Q: The target is a protein transporter with this sequence: MNTEDNQSQIEFTDPIVTQSIFLENTEPSKKEKEHGGNIKFQINAGNSDPTEQGQFIASTVMLTVSNMDDEEGNLVNESNNDPFLIRVTVQADFRWPSNTNADRQKAFLHINAPALLLSYARTHIAVVTEPTRFKAQHIPFIDFTEHNE

The starting nanobody, numbered sequentially along its chain, is: QVQLVETGGGLVQTGGSLRLSCKASGRLFILLDMGWFRQAPGKERDFVAKIFSGGPVATYADSVKGRFTISRDNASNMVYLLMNNLKPEDTAVYYCAAVKDSNNNSRSPSDYKYWGQGTQVTVSS

Backbone model:
């Protein structure tokens, strides 16, 4: 049994998928099928404004993994030689003690929660791509400390 | 190409409520983060609220938290802003805006690519 002073508890709901899109590009070149290994994914995270729920603060956090977007908001991957297009969004509701300091809350929302959601998105992508001609695809490691800014 | 059209503006007394609607045209609506901005006379466009494309996740300007609610209906390509407990300082032209690939820091007008023509909201004392 732990006292409030010794432990903080972060609870979250089972993550859910709110977007899942997979499209195969037609007619990739035979050797350029390996371009799938060089696909550049965009990773974006967001959260609802934190709110108080009794002794807890809560927020819904979401994360999107996609190669369907470009920096200007166009569907550039239809014109790129990527062998497939994919977009997956995962979200979960999180809560933590109301006495959590602001810096820890910020790190949690911008780093830890997105990293957790990425693990679920990675699994979902592998499952969705497994029955395709490309077999299961696995997203490489992503450093969220670089993307928080 | 995305086109945005706002409706629902009008005159309302302090403490009243109003719901703005934004109809988006185009097949890309489900990929767009949607927002509302407002511009009071002689002022810059200010962020009001945003709802992400990936779910019901939304964020608000501090001045409207608890009073305004943004929502979206992906089946009808609609975005709404429910404004409760209106104050005279909420008087402005309200603009619907859209962008792909945003985050919680995307609060500047320059972060948004598509814009509607605006609808006037006037809150009388």
């Amino acid at each position: 049994m732990n006292t409030e002073d010794n432990q903080s508890q972060i609870e979250f709901t089972d993550p859910i998928v709110t977007q899942s899109i997979f499209l195969e590009n037609t007619e990739p070149s035979k050797k350029e099928k390996e371009h799938g290994g060089n696909i550049k994914f965009q990773i974006n995270a967001g959260n609802s404004d934190p709110t108080e729920q009794g002794q807890f603060i809560a927020s819904t956090v979401m994360l999107t993994v996609s190669n369907m977007d470009d920096e200007e908001g166009n569907l550039v991957n239809e014109s790129n030689n990527d062998p497939f297009l994919i977009r997956v969004t995962v979200q979960a509701d999180f809560r933590w003690p109301s006495n959590t300091n602001a810096d820890r809350q910020k790190a949690f929302l911008h780093i830890n929660a997105p990293a957790l959601l990425l693990s679920y998105a990675r699994t979902h992508i592998a499952v969705v791509t497994e029955p395709t001609r490309f077999k299961a695809q696995h997203i490489p490691f992503i450093d969220f400390t670089e993307h928080n800014e | 190409q995305v086109q945005l059209v706002e409706t629902g503006g009008g005159l309302v007394q302090t403490g009243g409520s109003l719901r703005l609607s934004c109809k988006a045209s185009g097949r890309l609506f489900i990929l767009l983060d949607m927002g509302w901005f407002r511009q009071a006379p002689g002022k810059e466009r200010d962020f009001v609220a945003k709802i992400f494309s990936g779910g019901p996740v939304a964020t608000y300007a501090d001045s409207v938290k608890g009073r305004f609610t943004i929502s979206r209906d992906n089946a009808s390509n609609m975005v709404y802003l429910l404004m409760n407990n209106l104050k005279p300082e909420d008087t402005a032209v309200y603009y619907c805006a859209a962008v792909k690939d945003s985050n919680n820091n995307s609060r500047s007008p320059s972060d948004y690519k598509y814009w509607g023509q605006g609808t006037q909201v006037t809150v009388s004392s």

A: All structures and binding outcomes here are predictions from modelled interfaces, not measurements.

Q: True or false: Val57Asn/Ser102Phe in the binder strengthens predicted binding.

A: False; predicted binding gets much weaker. Val57, in CDR2, sits against the target's Asn47, Ser48, Thr60 and Met62, while Ser102, in CDR3, only grazes target Asn44. The variant cannot be placed reliably. Polar asparagine may suit valine's partly greasy seat poorly, but the bulky phenylalanine could also be responsible.

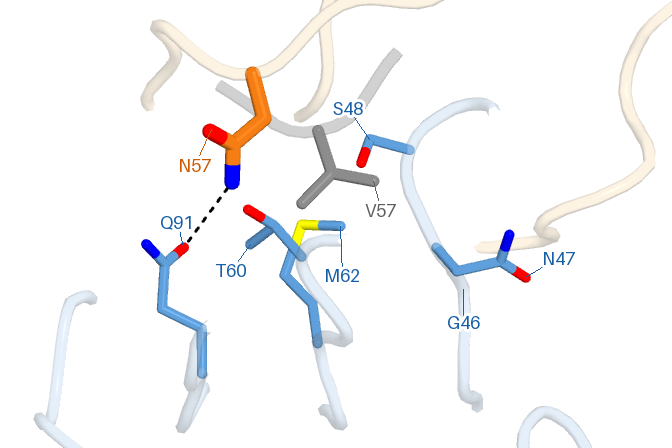
Val57Asn near target Asn47, Ser48, Thr60 and Met62, with the old side chain gray, the new one orange and target residues blue. In every panel, a dashed line is a polar contact in that particular model; some don't hold up in repeat predictions, and the text doesn't count them.

Q: If you tried Ala58Ser/Asp101Asn/Ser102Leu, what outcome would you anticipate?

A: A predicted decline. The binder's Ala58 makes a backbone-to-backbone hydrogen bond with target Asp49, and its Asp101 and Ser102 lie lightly against target Asn44. With no dependable model of the new complex, the cause is unclear.

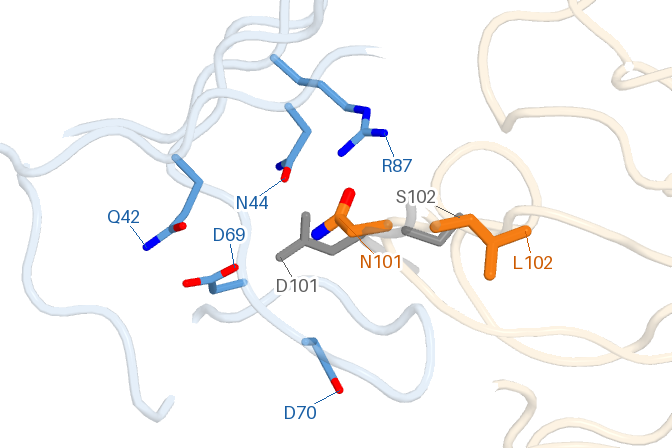
Asp101Asn and Ser102Leu near target Gln42, Asn44 and Arg87.

Q: Is complex formation favoured or disfavoured by Leu28Tyr/Ile30Tyr?

A: Favoured, in the prediction. In CDR1, Tyr28 rests on target Leu75 as the leucine did. Tyr30 keeps the backbone hydrogen bond to target Gln19 and adds contact with target Ile21. The broad rings plausibly cover more hydrophobic surface, though neither edit is tested alone. This becomes the working design.

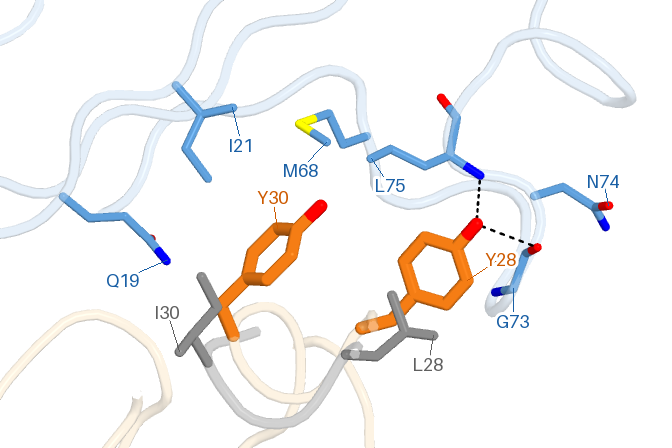
Leu28Tyr and Ile30Tyr near target Gln19, Ile21 and Leu75.

Q: Rate Leu31Met/Pro56Thr: helps, hurts, or neutral?

A: It helps predicted binding, and both edits carry forward. Leu31 in CDR1 leaned on target Arg87; the longer, flexible methionine also reaches Met68 and Asp69. The binder's Tyr30 gains contact with target Met68 and Arg87 too. That wider fit seems to outweigh the losses: Thr56 in CDR2 only brushes target Gln91, where proline sat snugly, and binder Asp101 gives up a salt bridge to target Arg87.

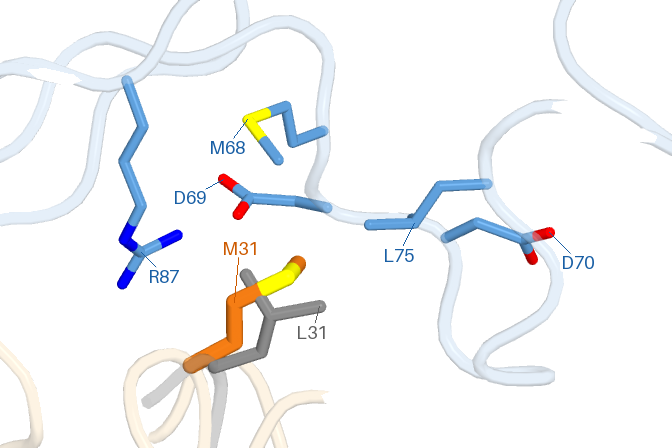
Leu31Met near target Met68, Asp69 and Arg87.

Q: True or false: Gly54Thr/Val57Trp improves the working design's modelled binding.

A: False; modelled binding falls sharply, and no convincing arrangement emerges. Gly54 in CDR2 hydrogen-bonds through its backbone to target Thr18. Threonine adds a branched side chain there, and tryptophan may be too large for valine's place beside target Thr60 and Met62.

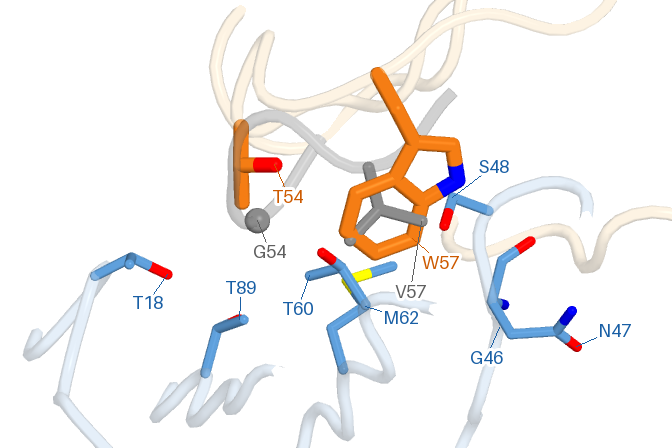
Gly54Thr and Val57Trp near target Thr18, Thr60 and Met62.

Q: What would you anticipate from Phe52Asp/Asn104Leu?

A: A large predicted decline, with the binder's position left uncertain. Phe52 in CDR2 covers target Gly46 and Met62, a nonpolar surface likely to be a poor home for charged aspartate. Asn104 in CDR3 hydrogen-bonds to the backbone of target Asn47, which leucine's side chain cannot do.

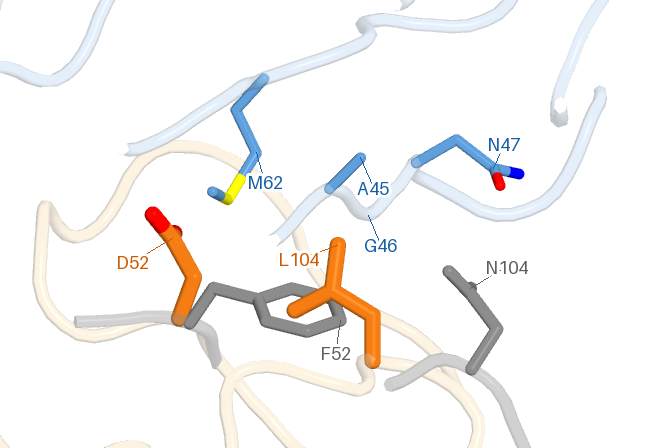
Phe52Asp and Asn104Leu, laid onto the earlier design's pose, near target Gly46, Asn47 and Met62.

Q: Does Gly54Ser/Thr56Asp favour or disfavour the complex?

A: Neither; predicted binding is about the same. Both new side chains hydrogen-bond to target Gln91, but the backbone bond from position 54 to target Thr18 goes, as does binder Tyr30's contact with target Met68. Gains and losses appear to cancel, and the working design stays as it is.

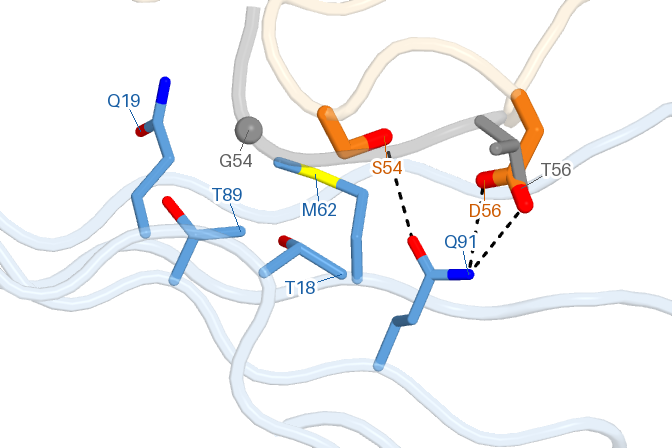
Gly54Ser and Thr56Asp near target Thr18 and Gln91.

Q: How would you rate Gly54Leu/Lys100Gln?

A: It hurts predicted binding badly, leaving no trustworthy fit. Lys100 in CDR3 lies against target Asp70 and hydrogen-bonds to its backbone. Glutamine removes a positive charge beside this acidic loop, while leucine may crowd the spot by target Thr18. Their shares cannot be separated.

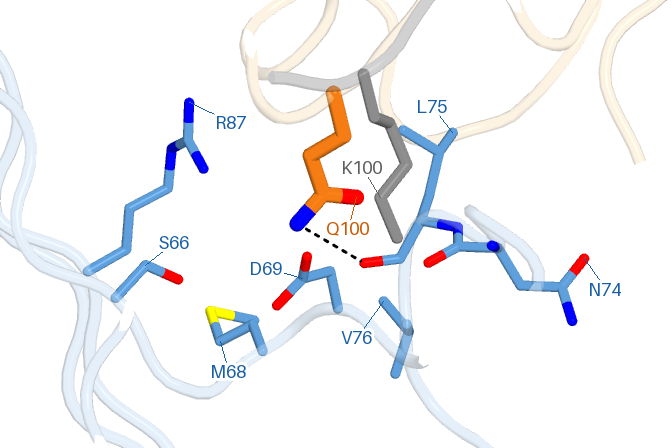
Lys100Gln near target Met68, Asp69, Asn74 and Leu75.

Q: True or false: Arg27Tyr/Asp101Ser/Lys113Ala strengthens predicted binding.

A: False; it is predicted to be far weaker. Binder position 27 has no lasting target contact either way. Ser101 removes a like-charge pairing with target Asp69 but makes no stable contact instead. Ala113, in CDR3, loses lysine's salt bridge to target Glu72, and binder Tyr30 leaves target Met68. Those losses probably outweigh any relief from repulsion.

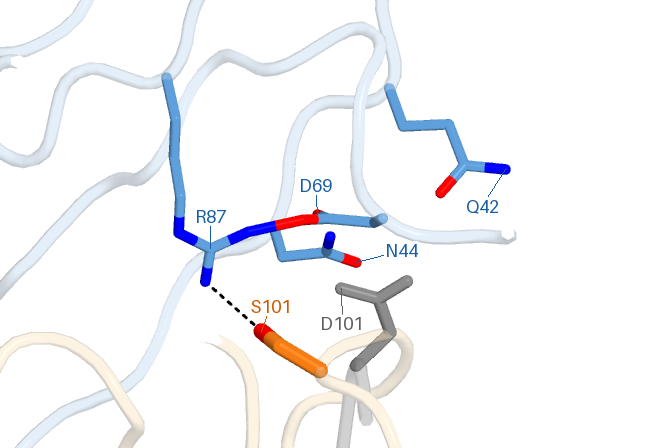
Asp101Ser near target Asn44, Asp69 and Arg87.

Q: If you tried Gly54Leu/Val57Pro, what would you expect?

A: A steep predicted decline, with no well-defined complex. Leucine again adds bulk by target Thr18. Proline at 57 may distort the stretch where the binder's Ala58, Thr59 and Tyr60 hydrogen-bond to target Asp49.

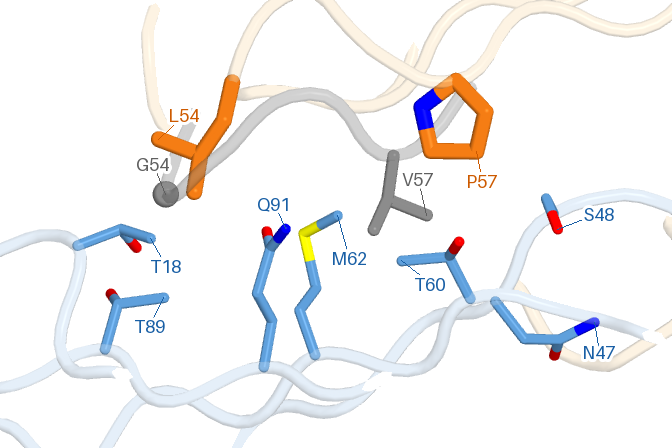
Gly54Leu and Val57Pro near target Thr18, Ser48, Thr60 and Met62.

Q: Is the complex favoured or disfavoured by Gly54Pro/Lys100Thr/Tyr114Trp?

A: Favoured, by the prediction, and all three edits join the working design. Pro54 trades glycine's hydrogen bond for a close fit against target Thr18, Gln19 and Thr89. Thr100 leaves target Asp70 to lie against Asp69, hydrogen-bonding to it and to the Gly73 backbone, so a positive charge seems dispensable here. Trp114 in CDR3 reaches target Leu75, whereas the tyrosine had no persistent contact. The binder's Tyr30 and Ser53 lose their hold on target Arg87. No single edit can be credited.

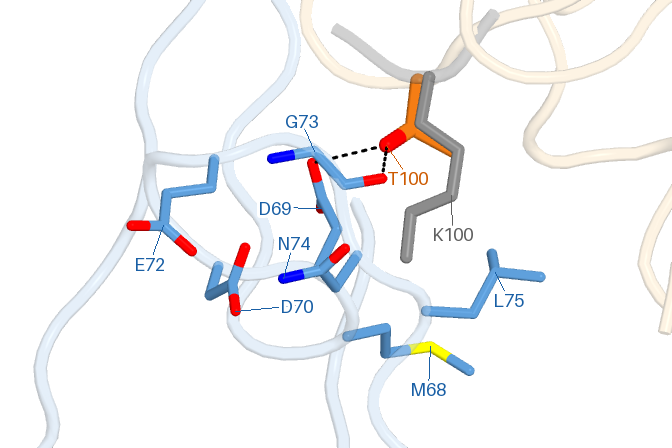
Lys100Thr near target Asp69, Asp70 and Gly73.

Q: Does Phe52Lys/Ser102Leu help, hurt, or do neither?

A: It hurts greatly in the prediction, and the binder finds no reliable placement. As with aspartate earlier, a charge replaces the ring covering target Gly46 and Met62, which suggests this patch prefers a nonpolar partner. Leu102, replacing a serine that skims target Asn44 and Ala45, may contribute too.

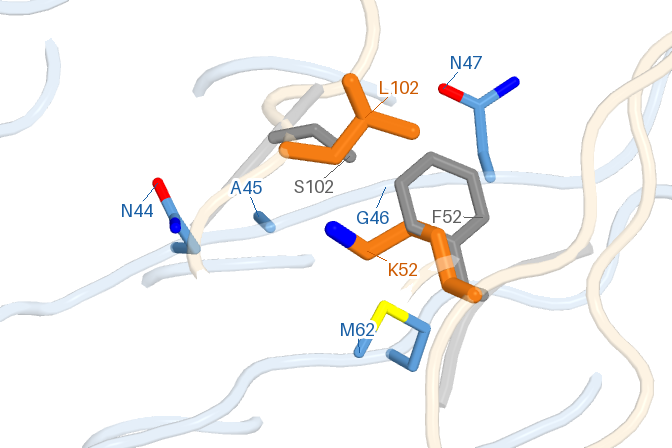
Phe52Lys and Ser102Leu, laid onto the earlier design's pose, near target Asn44, Ala45, Gly46 and Met62.

Q: True or false: Tyr30Gly/Ser53Asn/Val57Thr tightens modelled binding.

A: False; modelled binding is much weaker. Gly30 keeps the backbone bond to target Gln19 but has no ring to cover Ile21 and Met68. Thr57 holds target Ser48 and Met62 but lets go of Asn47 and Thr60. The binder's Met31, Asn104 and Trp114 also lose contacts. Asn53 gains a hydrogen bond to target Arg87, apparently too little to compensate.

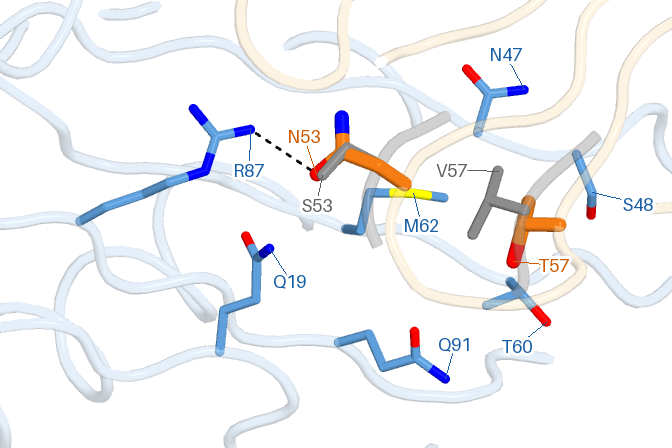
Ser53Asn and Val57Thr near target Ser48, Met62 and Arg87.

Q: What outcome would you anticipate for Tyr28Arg/Ser53Gly/Asn104Asp?

A: A large predicted decline, without a credible model of the complex. Arginine puts a charge where tyrosine covered target Leu75, and aspartate lacks the amide that can donate a hydrogen bond to target Asn47's backbone. Glycine may also loosen CDR2. Any of these could matter.

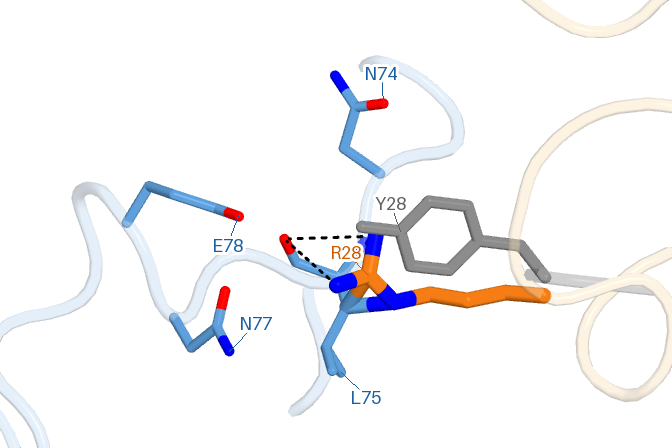
Tyr28Arg near target Asn74, Leu75 and Asn77.

Q: Does Ser53Leu/Ala58Glu/Asn104Gln favour or disfavour complex formation?

A: It strongly disfavours it, as modelled. Leu53 touches the target as faintly as serine did, and Glu58 keeps the backbone bond to target Asp49, though it brings a like charge nearby. The longer Gln104 leaves target Asn47 to bond with and rest on His110, and binder Pro54 loses target Thr89. The new contact seems a poor substitute.

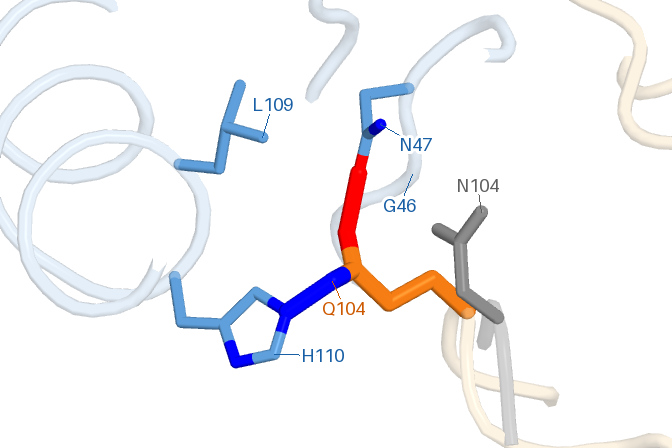
Asn104Gln near target Asn47 and His110.

Q: Rate Ser53Gly/Ser102Tyr: helps, hurts, or neutral?

A: It hurts predicted binding. Gly53 loses serine's light contacts, and Tyr102 merely grazes target Asn44 and Asp69. CDR3 appears to shift: Thr100 gains contact with target Gly73 and Leu75, and Asn104 with target Ala45. However, Asp101 loses a hydrogen bond to target Asn44, and Asn104 detaches from target Asn47, which may explain the decline.

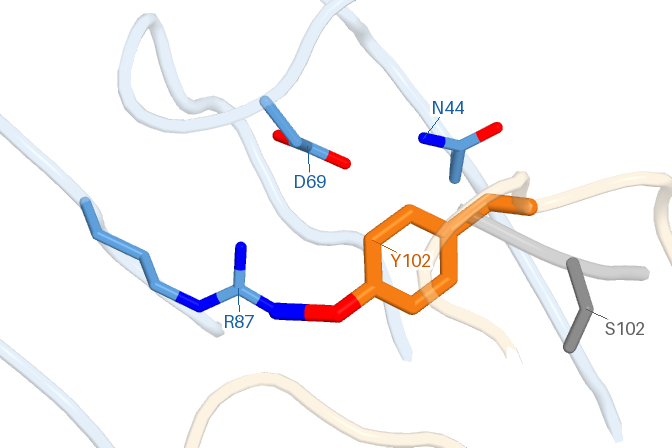
Ser102Tyr near target Asn44, Asp69 and Arg87.

Q: True or false: Pro54Leu/Arg107Ser/Trp114Gly strengthens predicted binding.

A: False; predicted binding drops heavily, and the arrangement becomes uncertain. Leucine replaces the compact ring against target Thr18, Gln19 and Thr89, and glycine removes the side chain covering target Leu75. Arg107 in CDR3 only brushes target Asp49, though its charge may help there.

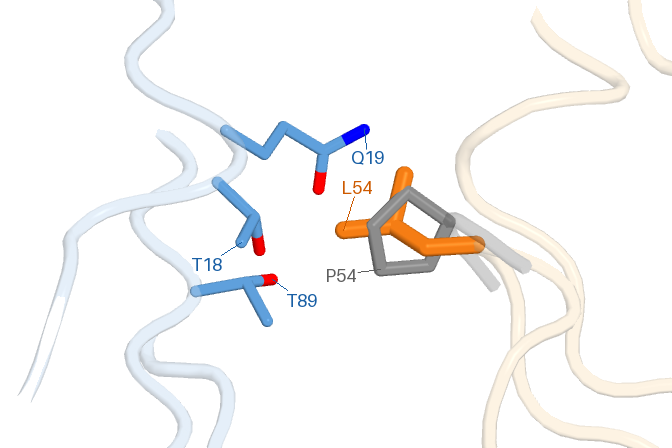
Pro54Leu near target Thr18, Gln19 and Thr89.

Q: What would you expect from Met31Glu/Val57Thr/Lys113Gln?

A: A large predicted decline, again with no secure placement. Met31 nestles among target Met68, Asp69, Leu75 and Arg87, where glutamate could pair with the arginine but would face an acid and greasy neighbours. Threonine makes position 57 more polar, and Gln113 replaces a lysine that hydrogen-bonds to target Asn74. The effects cannot be untangled.

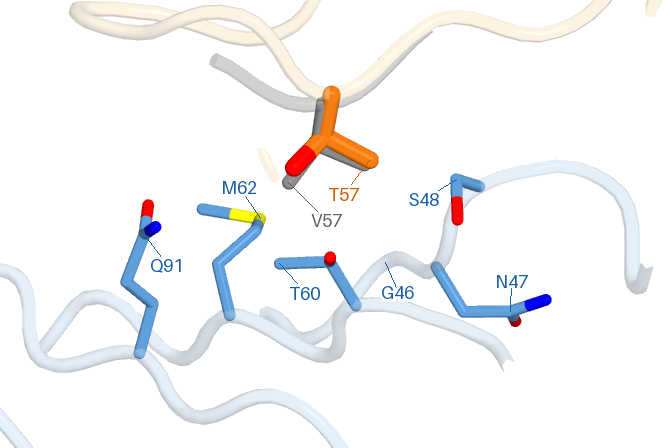
Val57Thr, laid onto the earlier design's pose, near target Asn47, Ser48, Thr60 and Met62.

Q: Which design comes out best overall?

A: The one carrying Leu28Tyr/Ile30Tyr/Leu31Met/Gly54Pro/Pro56Thr/Lys100Thr/Tyr114Trp. Its interface is confidently modelled, and its predicted binding is far better than the start's.

Its sequence is: QVQLVETGGGLVQTGGSLRLSCKASGRYFYMLDMGWFRQAPGKERDFVAKIFSPGTVATYADSVKGRFTISRDNASNMVYLLMNNLKPEDTAVYYCAAVTDSNNNSRSPSDYKWWGQGTQVTVSS

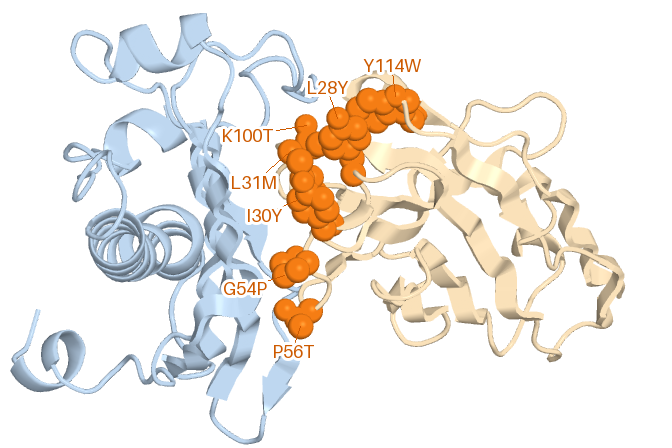
The whole final complex, with the target pale blue, the binder pale orange and side chains that differ from the start as orange spheres.

Q: What does this target want from a binder?

A: The predictions favour broad hydrophobic cover from the binder's Tyr28, Tyr30, Met31 and Trp114 over the target's Ile21, Met68 and Leu75. In CDR2, they favour aromatic Phe52 and small, nonpolar Val57 around target Met62, and compact Pro54 by target Thr18. Polar contacts complete the fit: binder Thr56 to target Gln91, binder positions 58 to 60 to target Asp49, binder Thr100 to target Asp69, binder Asn104 to target Asn47, and binder Lys113 to target Asn74.

Every step changes several residues, so the cautions are inferences. The predictions discourage charges at binder positions 28, 31 and 52, leucine or threonine at 54, bulk at 102, stripping the rings from 30 or 114, and replacing Val57, Asn104 or Lys113.